Nanobody mutations at the surface of an ACT domain-containing protein

This site on an ACT domain-containing protein from Actinomycetospora poses a mixed chemical problem. A helix presents methionines and small side chains, while the adjoining loop and strand offer charged groups, hydrophobic residues and backbone. A binder has to cover the greasy parts while compensating any polar group that it takes out of water. All structures and binding effects described here are computed rather than measured.

Target sequence: MTTLEPARTATPSTADVERAVNGPGRRPSRLPRPWTIVTTGGMPGVMTLASSLCELGYRVPDFSVDVHEGVSCSSVSCTVALTTGECSEFAEQLRLLPGVLSVEPY

Starting nanobody (VHH): QVQLVESGGGLVQAGGSLRLSCAASGRTSSIRFMAWFRRAPGKEREFVAAIDWKSGSTYYTDSVKGRFTISRDHAKNTVSLQMNSLRPEDTAVYYCAALMFSGSEPLLKISWGQGTRVTVSA

The two are predicted to dock like this:
Amino acid sequence: MTTLEPARTATPSTADVERAVNGPGRRPSRLPRPWTIVTTGGMPGVMTLASSLCELGYRVPDFSVDVHEGVSCSSVSCTVALTTGECSEFAEQLRLLPGVLSVEPY
Amino acid sequence: QVQLVESGGGLVQAGGSLRLSCAASGRTSSIRFMAWFRRAPGKEREFVAAIDWKSGSTYYTDSVKGRFTISRDHAKNTVSLQMNSLRPEDTAVYYCAALMFSGSEPLLKISWGQGTRVTVSA
């Protein structure tokens, strides 16, 4: 824990942008990756998910919600900046959150 | 970019009322929702209420429905939470939040206030 990056948080720096612009980097880039997340609890559940994503330190360039009244589930389409190696951990971590029914790559 | 200042917390007896206010300043044009969250001692922050800043649609966690009312004042960039019929389990630090979606800066961002303490005594 003490030697790991905290909560996989990364706010892109100018250096990160420069590496993406100047060609292939020496380390994996965090790229926007699409996800569909199904939550319970309506808009409160969606707000809880949004809060959790931010508190866990994920960069979420796009966040869209389809809340169907009369159905207990809401569908959240979002883009999360992740390396290829981080995708499984992201999905596993979110599946443990209360009110999250599924987390699928889009 | 958005600064939030809460006020209105305090000590109140069960069954009483408090009104929380949160004033937003800075780059407020990108605010999509204003919300209240709370953190009780030893617990994680939980959602309480939200208002869609444009449409005025309101949302509440089940435990506060019928007791709490969220409202907005566009002219003052202020969101309020009227809390009635308070119970000891409502004791928490209440945080104002602004959720921002910007098409030109498509990052989900949440700005948080510093929090205001509400204590409900039996």
């Amino acid at each position: 824990m003490t030697t790991l990056e905290p909560a996989r948080t990364a706010t892109p720096s100018t250096a990160d942008v420069e590496r993406a612009v100047n060609g292939p980097g020496r380390r994996p880039s965090r790229l926007p990756r699409p996800w569909t997340i199904v939550t319970t609890g309506g808009m409160p559940g969606v707000m809880t998910l949004a809060s959790s994503l931010c508190e866990l330190g994920y960069r979420v360039p796009d966040f869209s919600v389809d809340v169907h009244e009369g159905v207990s589930c809401s569908s959240v389409s979002c883009t999360v900046a992740l390396t290829t190696g981080e995708c499984s951990e992201f999905a596993e971590q979110l599946r443990l959150l209360p009110g999250v029914l599924s987390v699928e790559p889009y | 970019q958005v600064q939030l200042v809460e006020s209105g917390g305090g000590l109140v007896q069960a069954g009483g009322s408090l009104r929380l206010s949160c004033a937003a300043s800075g780059r407020t044009s990108s605010i999509r929702f204003m919300a209240w969250f709370r953190r009780a001692p030893g617990k994680e922050r939980e959602f309480v209420a939200a208002i869609d800043w444009k449409s005025g649609s309101t949302y509440y966690t089940d435990s506060v429905k019928g007791r709490f009312t969220i409202s907005r004042d566009h002219a003052k960039n202020t969101v309020s939470l009227q809390m009635n019929s308070l119970r000891p389990e409502d004791t928490a630090v209440y945080y104002c939040a602004a959720l921002m979606f910007s098409g030109s800066e498509p990052l989900l961002k949440i700005s948080w206030g510093q929090g205001t303490r509400v204590t409900v005594s039996a």

Residues are numbered sequentially along each chain, not by an antibody scheme. Each mutant is compared with the parent sequence, meaning the best design up to that point.

Mutant 1. The mutation is isoleucine 110 to valine, in the binder's CDR3 loop, where the isoleucine rests against Ser51 and Cys54 of the target helix. The predicted consequence is a loss of binding, and Ile110 stays. No reliable model of the complex emerges, so we can only suppose that valine, one carbon smaller, fills this space less well.

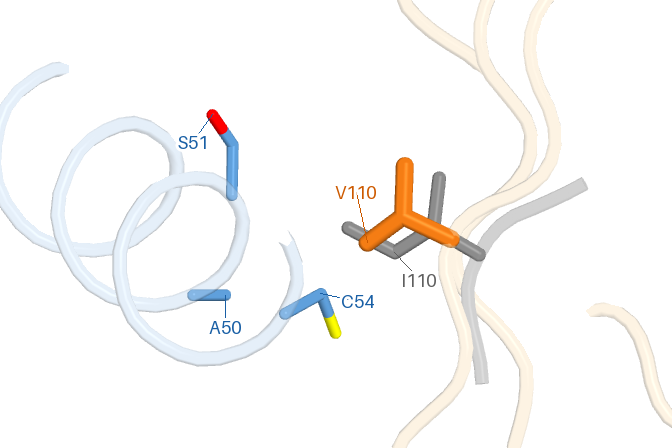
Isoleucine 110 to valine, with the old side chain in gray, the new one in orange, and target Ala50, Ser51 and Cys54 in blue. These views use one predicted model apiece and draw its polar contacts as dashes; a bond that most other predictions lack is treated as absent in the text.

Mutant 2. Leucine 99 to phenylalanine changes a CDR3 residue that touches target Met47. This mutant is predicted to bind more strongly and becomes the parent sequence. The binder shifts, and Phe99 reaches target Ala50 as well as Met47. The binder's own Ala50 now meets target Met47 as framework Phe37 leaves it, and binder Tyr59 picks up target Pro44. The gain may owe as much to this resettling as to the ring itself.

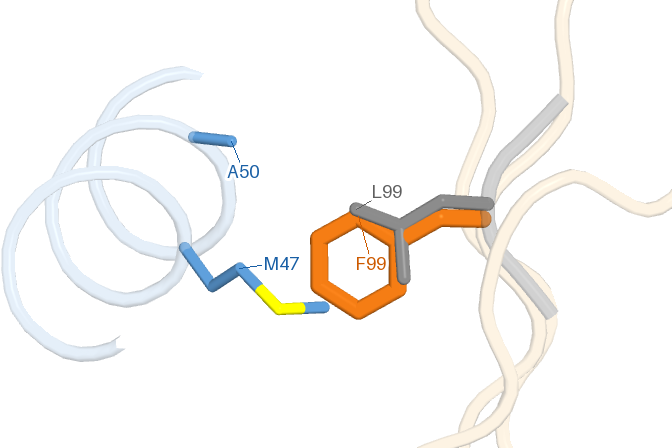
Leucine 99 to phenylalanine, beside target Met47 and Ala50.

Mutant 3. Isoleucine 110 to valine is now made with Phe99 present, the isoleucine still lying on target Ser51 and Cys54. The computed verdict is reduced binding, and the mutation is dropped. Valine keeps Cys54 but loses Ser51, which binder Phe99 touches instead. Valine is probably too short to span both helix residues.

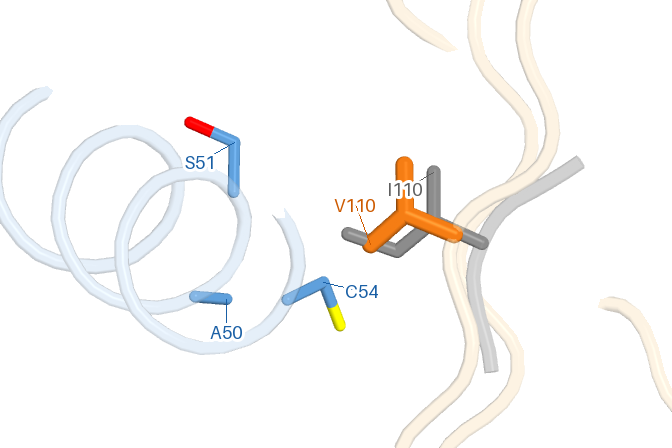
Isoleucine 110 to valine, with target Ala50, Ser51 and Cys54.

Mutant 4. Tyrosine 59 to serine alters a CDR2 residue that covers Met43 and Pro44 of the target helix. Predicted affinity falls far below that of the parent sequence, which keeps its tyrosine. The mutant cannot be placed on the target with confidence. A likely reason is that serine offers a hydroxyl without the broad ring that suits these nonpolar side chains.

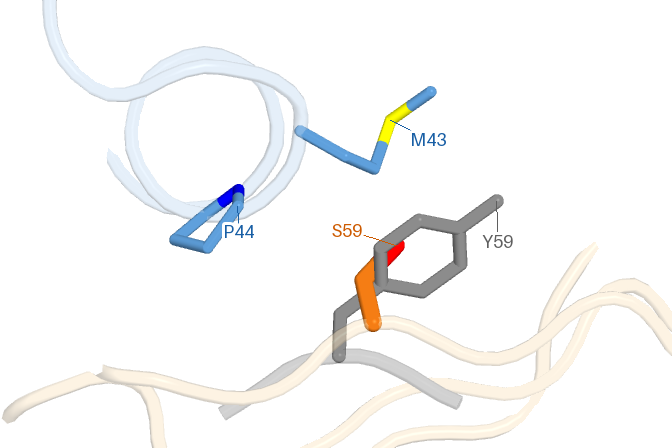
Tyrosine 59 to serine, near target Met43 and Pro44.

Mutant 5. Phenylalanine 101 to tyrosine adds a hydroxyl to a CDR3 ring that leans on Phe63 of the target strand. The mutant shows much poorer modelled binding and is set aside. Tyr101 hydrogen-bonds to the Phe63 backbone in place of the old packing, while binder Phe33 loses target Met43 and binder Tyr59 loses target Pro44. The new bond apparently does not repay the lost hydrophobic contact.

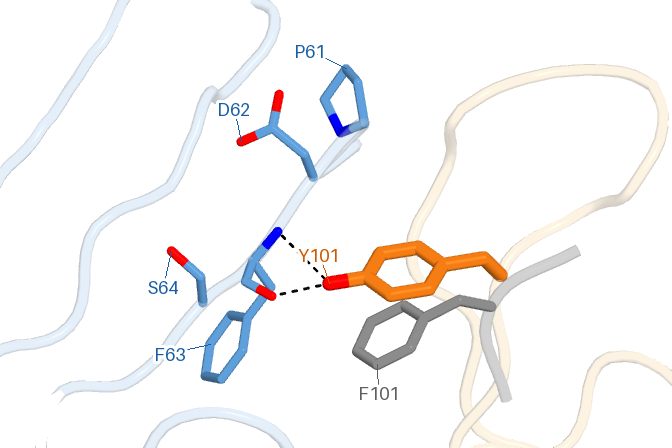
Phenylalanine 101 to tyrosine, alongside target Pro61, Asp62, Phe63 and Ser64.

Mutant 6. Phenylalanine 99 to methionine replaces the ring lying on target Met47 and Ala50. The calculations indicate that this strongly disfavors the complex, so Phe99 remains. The binder moves, and Met99 holds only Met47. Binder Ala50 loses that same methionine, although binder Pro106 gains target Pro61. A flexible, unbranched chain may support this part of the interface poorly.

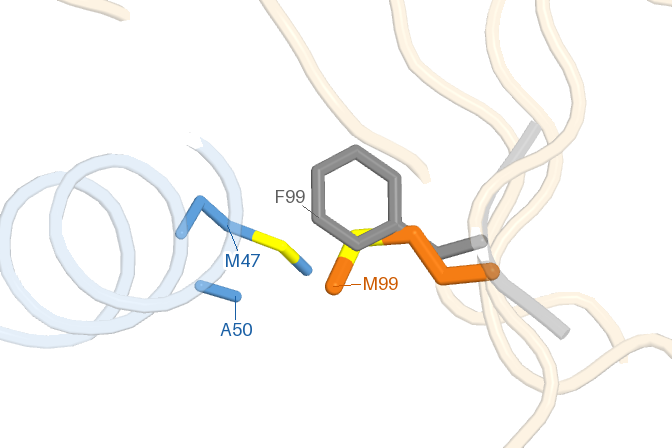
Phenylalanine 99 to methionine, with target Met47 and Ala50.

Mutant 7. Phenylalanine 33 to methionine is in CDR1, where the ring contacts target Met43 and Met47. It makes essentially no difference to predicted binding, and the parent sequence keeps Phe33. Met33 touches the same methionines, suggesting that hydrophobic bulk matters more here than aromaticity.

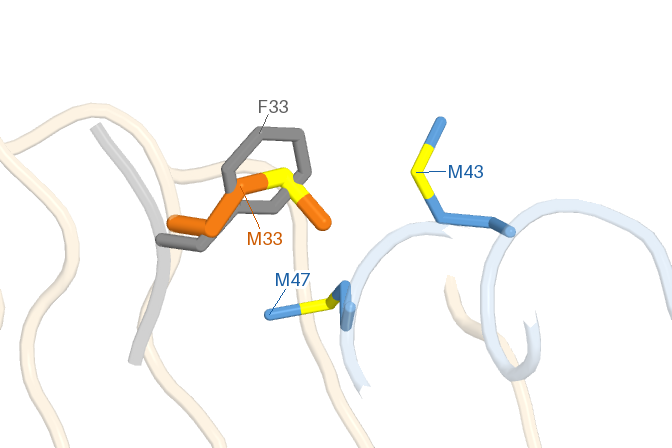
Phenylalanine 33 to methionine, beside target Met43 and Met47.

Mutant 8. Leucine 107 to glutamate puts a charge on a CDR3 residue that lies against Arg59 and Pro61 of the target loop. The mutant is predicted to bind far more strongly and becomes the parent sequence. Glu107 preserves that packing and adds a salt bridge to Arg59 and a backbone hydrogen bond with Pro61, while binder Pro106 settles against target Asp62. Glutamate probably suits the spot because its methylenes can pack while its carboxylate pairs with the arginine.

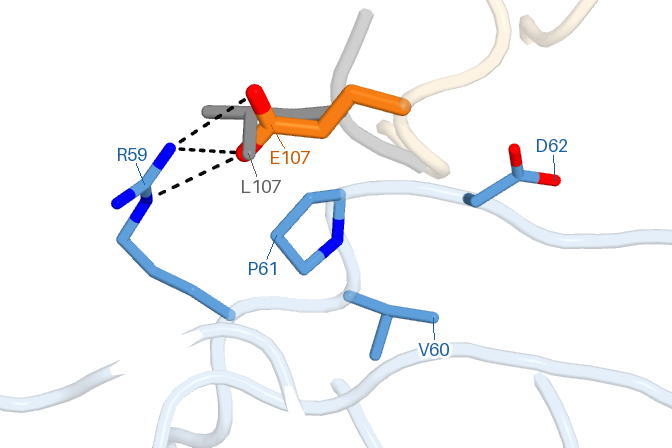
Leucine 107 to glutamate, with target Arg59, Val60, Pro61 and Asp62.

Mutant 9. Leucine 108 to phenylalanine enlarges a CDR3 residue that sits among target Ala50, Cys54, Val60 and Phe63, its backbone hydrogen-bonded to that of Val60. The predicted verdict is greatly reduced binding, and Leu108 stays. The ring reaches the same residues, but the backbone bond disappears. So do the binder's Glu107 salt bridge and its contacts from Pro106 to target Asp62 and from Ile110 to target Ser51. Despite some new packing on the helix, the extra bulk seems to push CDR3 out of position.

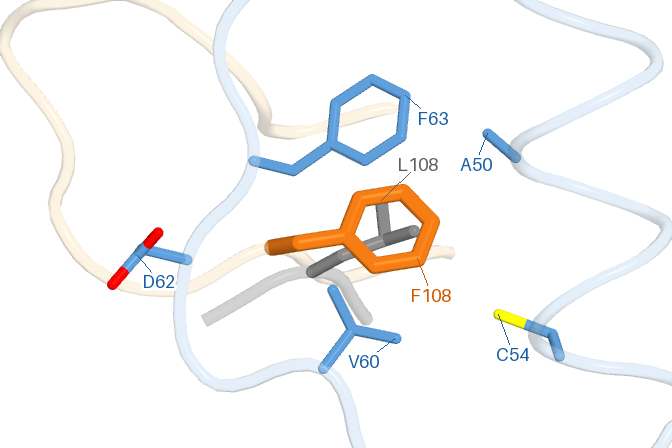
Leucine 108 to phenylalanine, among target Ala50, Cys54, Val60, Asp62 and Phe63.

Mutant 10. Glutamate 107 to tyrosine exchanges the residue that pairs with target Arg59 and rests on Pro61. Computed affinity declines sharply, so Glu107 is retained. Tyrosine keeps the packing and backbone bond with Pro61 but leaves Arg59 altogether, and binder Pro106 comes off target Asp62. With both leucine and tyrosine trailing glutamate, the negative charge is probably what counts.

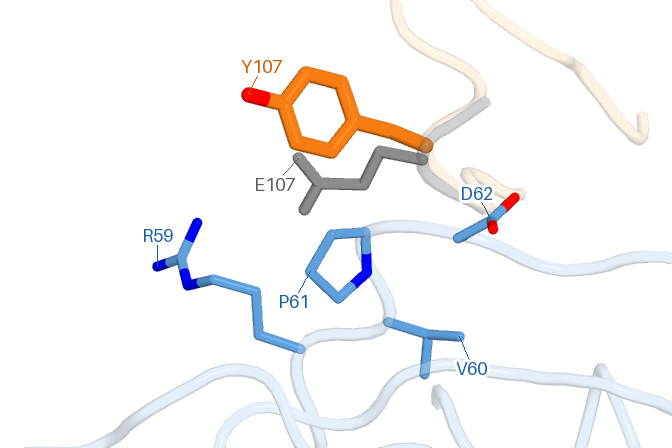
Glutamate 107 to tyrosine, near target Arg59, Val60, Pro61 and Asp62.

Mutant 11. Isoleucine 110 to methionine substitutes an unbranched chain for the one on target Ser51 and Cys54. The mutant shows about the same modelled binding and is not carried forward. Met110 maintains both contacts. Binder Trp112 gains packing and a hydrogen bond with target Glu55, and binder Phe99 reaches Ser51, while binder Ala50 loses target Met47. Either aliphatic chain appears able to span this stretch of helix.

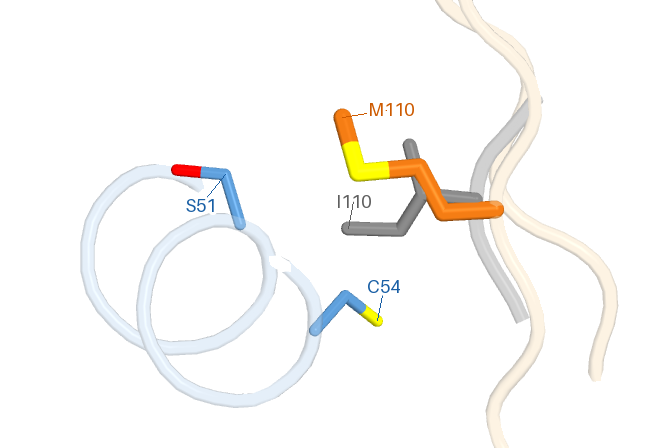
Isoleucine 110 to methionine beside target Ser51 and Cys54, with the old binder superimposed on the new pose.

Mutant 12. Leucine 108 to tryptophan places a double ring where leucine nestles among target Ala50, Cys54, Val60 and Phe63. In the calculations this heavily disfavors the complex, and the parent sequence stands. Trp108 trades Cys54 for target Asp62, and its backbone bond moves from Val60 to Pro61. Binder Pro106 loses its hold on the strand, and binder Ile110 slides from target Ser51 to Ala50. The indole is presumably too large to preserve the backbone pairing.

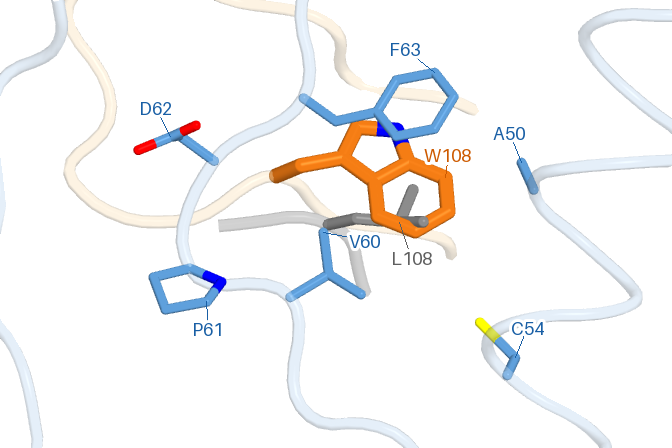
Leucine 108 to tryptophan, with target Ala50, Cys54 and Val60 through Phe63.

Mutant 13. Proline 106 to glutamine changes a CDR3 residue that touches target Asp62 and makes a backbone hydrogen bond with Phe63. The expected consequence is a loss of binding, so Pro106 stays. Glutamine retains the bond but not the Asp62 contact. Proline's ring restricts the backbone, and it may help hold the loop in its binding shape.

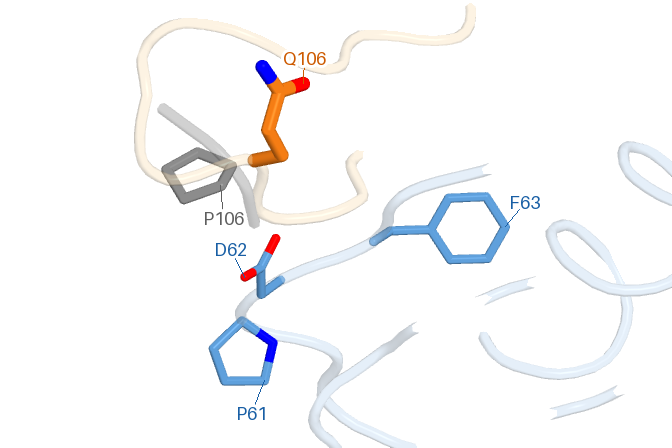
Proline 106 to glutamine, alongside target Pro61, Asp62 and Phe63.

Mutant 14. Isoleucine 110 to tyrosine brings an aromatic ring to the position contacting target Ser51 and Cys54. This mutant is predicted to bind far less strongly than the parent sequence and is dropped. Tyr110 touches only Cys54. The surrounding packing rearranges, with binder Phe37 replacing binder Ala50 on target Met47 and binder Leu108 reaching target Leu53. Like valine, tyrosine gives up Ser51, here probably because the rigid ring fits poorly against the helix.

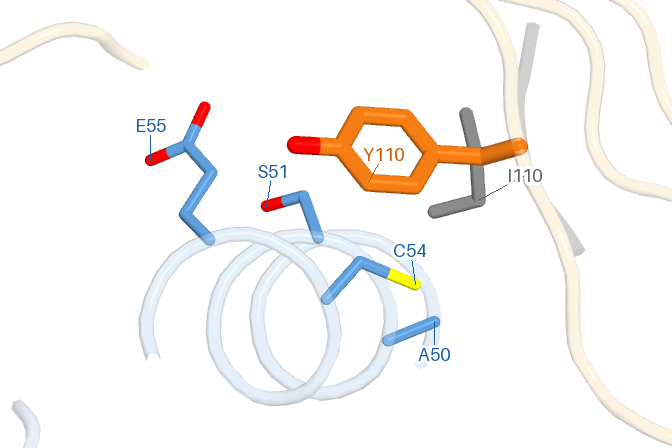
Isoleucine 110 to tyrosine, with target Ala50, Ser51, Cys54 and Glu55.

Mutant 15. Phenylalanine 99 to arginine introduces a positive charge where the ring meets target Met47 and Ala50. The computed verdict is much weaker binding, and Phe99 is kept. There is no trustworthy bound structure to inspect, but burying a charge against these nonpolar residues would plausibly be costly.

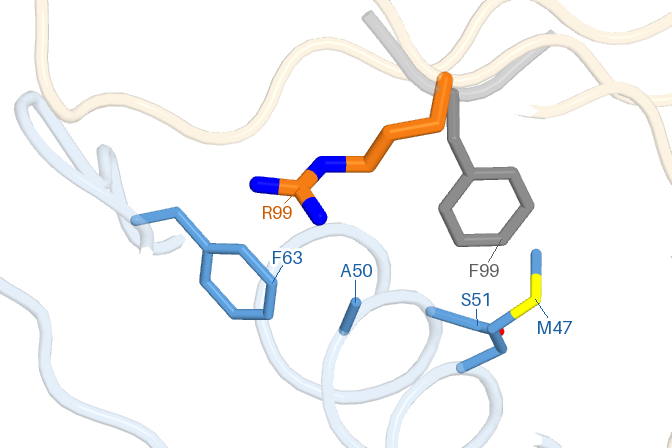
Phenylalanine 99 to arginine near target Met47, Ala50, Ser51 and Phe63, with the mutant superimposed on the earlier design's pose.

Mutant 16. Phenylalanine 99 to isoleucine swaps that same ring on target Met47 and Ala50 for a branched aliphatic chain. Predicted affinity hardly departs from that of the parent sequence, which is unchanged. Ile99 only grazes Met47 and binder Ala50 loses it, while binder Ile110 gains target Ala50. An aromatic ring thus seems dispensable, though the contacts do not explain why isoleucine matches it when leucine and methionine do not.

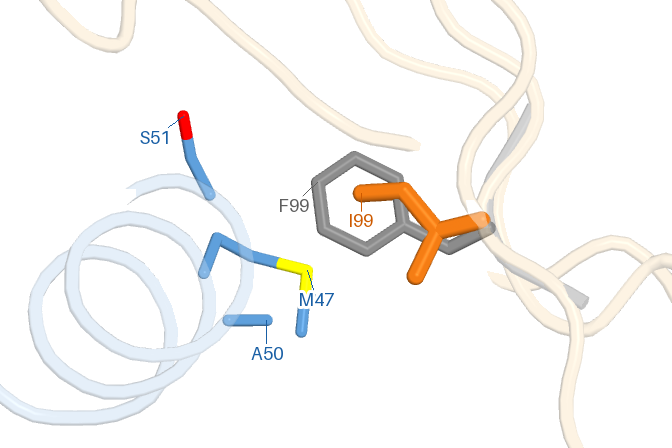
Phenylalanine 99 to isoleucine, beside target Met47, Ala50 and Ser51.

Mutant 17. Proline 106 to phenylalanine replaces the residue that rests on target Asp62 and bonds to the Phe63 backbone. The mutant shows poorer predicted binding and is set aside. Phe106 keeps both interactions, so the contacts do not account for the decline. As with glutamine, the loss of proline's backbone restraint is a reasonable guess.

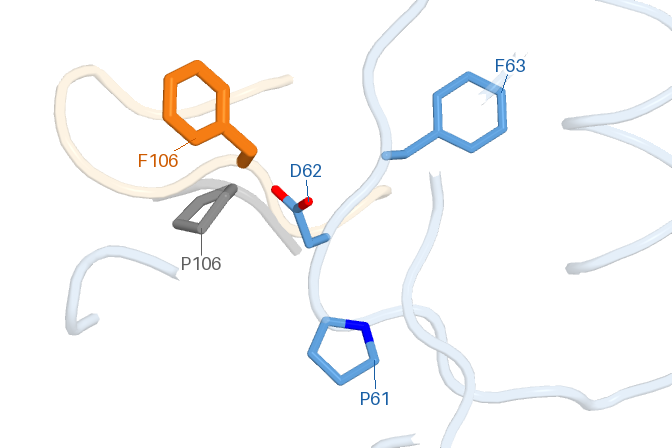
Proline 106 to phenylalanine, with target Pro61, Asp62 and Phe63.

Mutant 18. Tyrosine 59 to arginine changes the CDR2 ring that lies over target Met43 and Pro44. The calculations indicate that this strongly disfavors binding, and Tyr59 remains. The binder shifts, its new arginine hydrogen-bonds to the backbone of target Arg95 and Val100, and binder Phe37 loses target Ser51. Taken with serine, this suggests that polar groups are no substitute for a ring covering the helix.

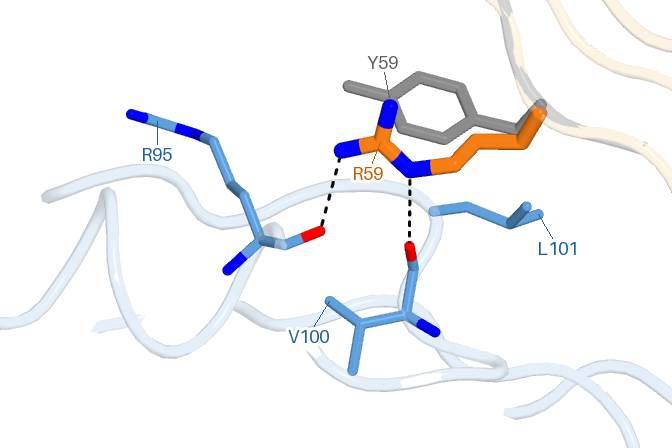
Tyrosine 59 to arginine near target Arg95, Val100 and Leu101, with the old binder superimposed on the new pose.

Mutant 19. Leucine 108 to alanine shortens the side chain lodged among target Ala50, Cys54, Val60 and Phe63. The predicted consequence is a large loss of binding, and Leu108 stays. The binder moves, leaving Ala108 just brushing Val60 without the backbone bond. Binder Pro106 lets go of the strand, and the Glu107 salt bridge breaks. Leucine probably anchors this whole segment of CDR3.

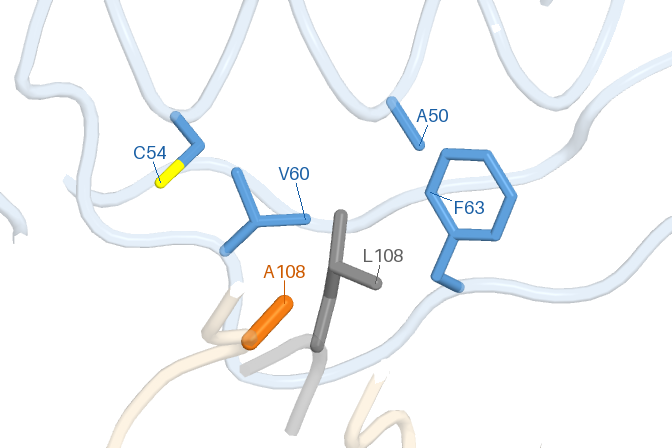
Leucine 108 to alanine, with target Ala50, Cys54, Val60 and Phe63.

The best design of the series is mutant 8, which combines leucine 99 to phenylalanine with leucine 107 to glutamate. It is predicted to bind far better than the starting nanobody, and its interface is modelled with confidence.

Final sequence: QVQLVESGGGLVQAGGSLRLSCAASGRTSSIRFMAWFRRAPGKEREFVAAIDWKSGSTYYTDSVKGRFTISRDHAKNTVSLQMNSLRPEDTAVYYCAAFMFSGSEPELKISWGQGTRVTVSA

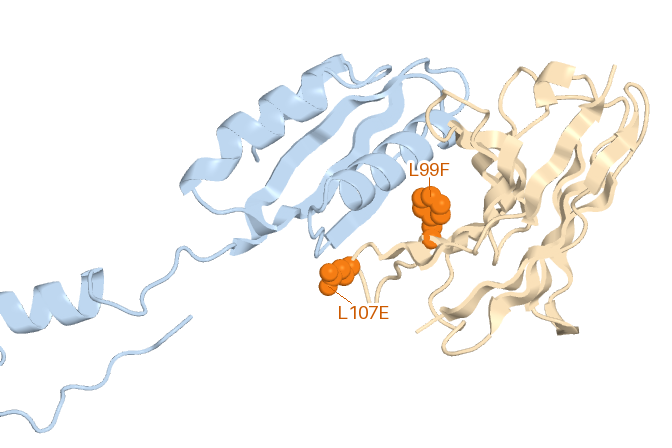
The whole final complex, with the target in pale blue, the binder in pale orange, and the side chains that differ from the start as orange spheres.

Against this target, the predictions favor a CDR3 that pairs its backbone with the target's loop and strand. That segment does best with proline at 106, glutamate at 107 facing target Arg59, and leucine at 108 between the helix and the strand. Position 108 appears to need a close fit, since both larger and smaller side chains cost a great deal of predicted affinity.

Elsewhere the predictions favor hydrophobic cover from the binder: tyrosine at 59 over target Met43 and Pro44, and phenylalanine at 101 against target Phe63. There is some latitude along the helix, with phenylalanine or methionine at 33, phenylalanine or isoleucine at 99, and isoleucine or methionine at 110, although these alternatives are only tested singly. The models argue against serine or arginine at 59, a hydroxyl on the ring at 101, and valine or tyrosine at 110. At 99 they disfavor arginine, methionine and, less severely, leucine, so a side chain facing this helix seems to need a suitable shape as well as a nonpolar surface.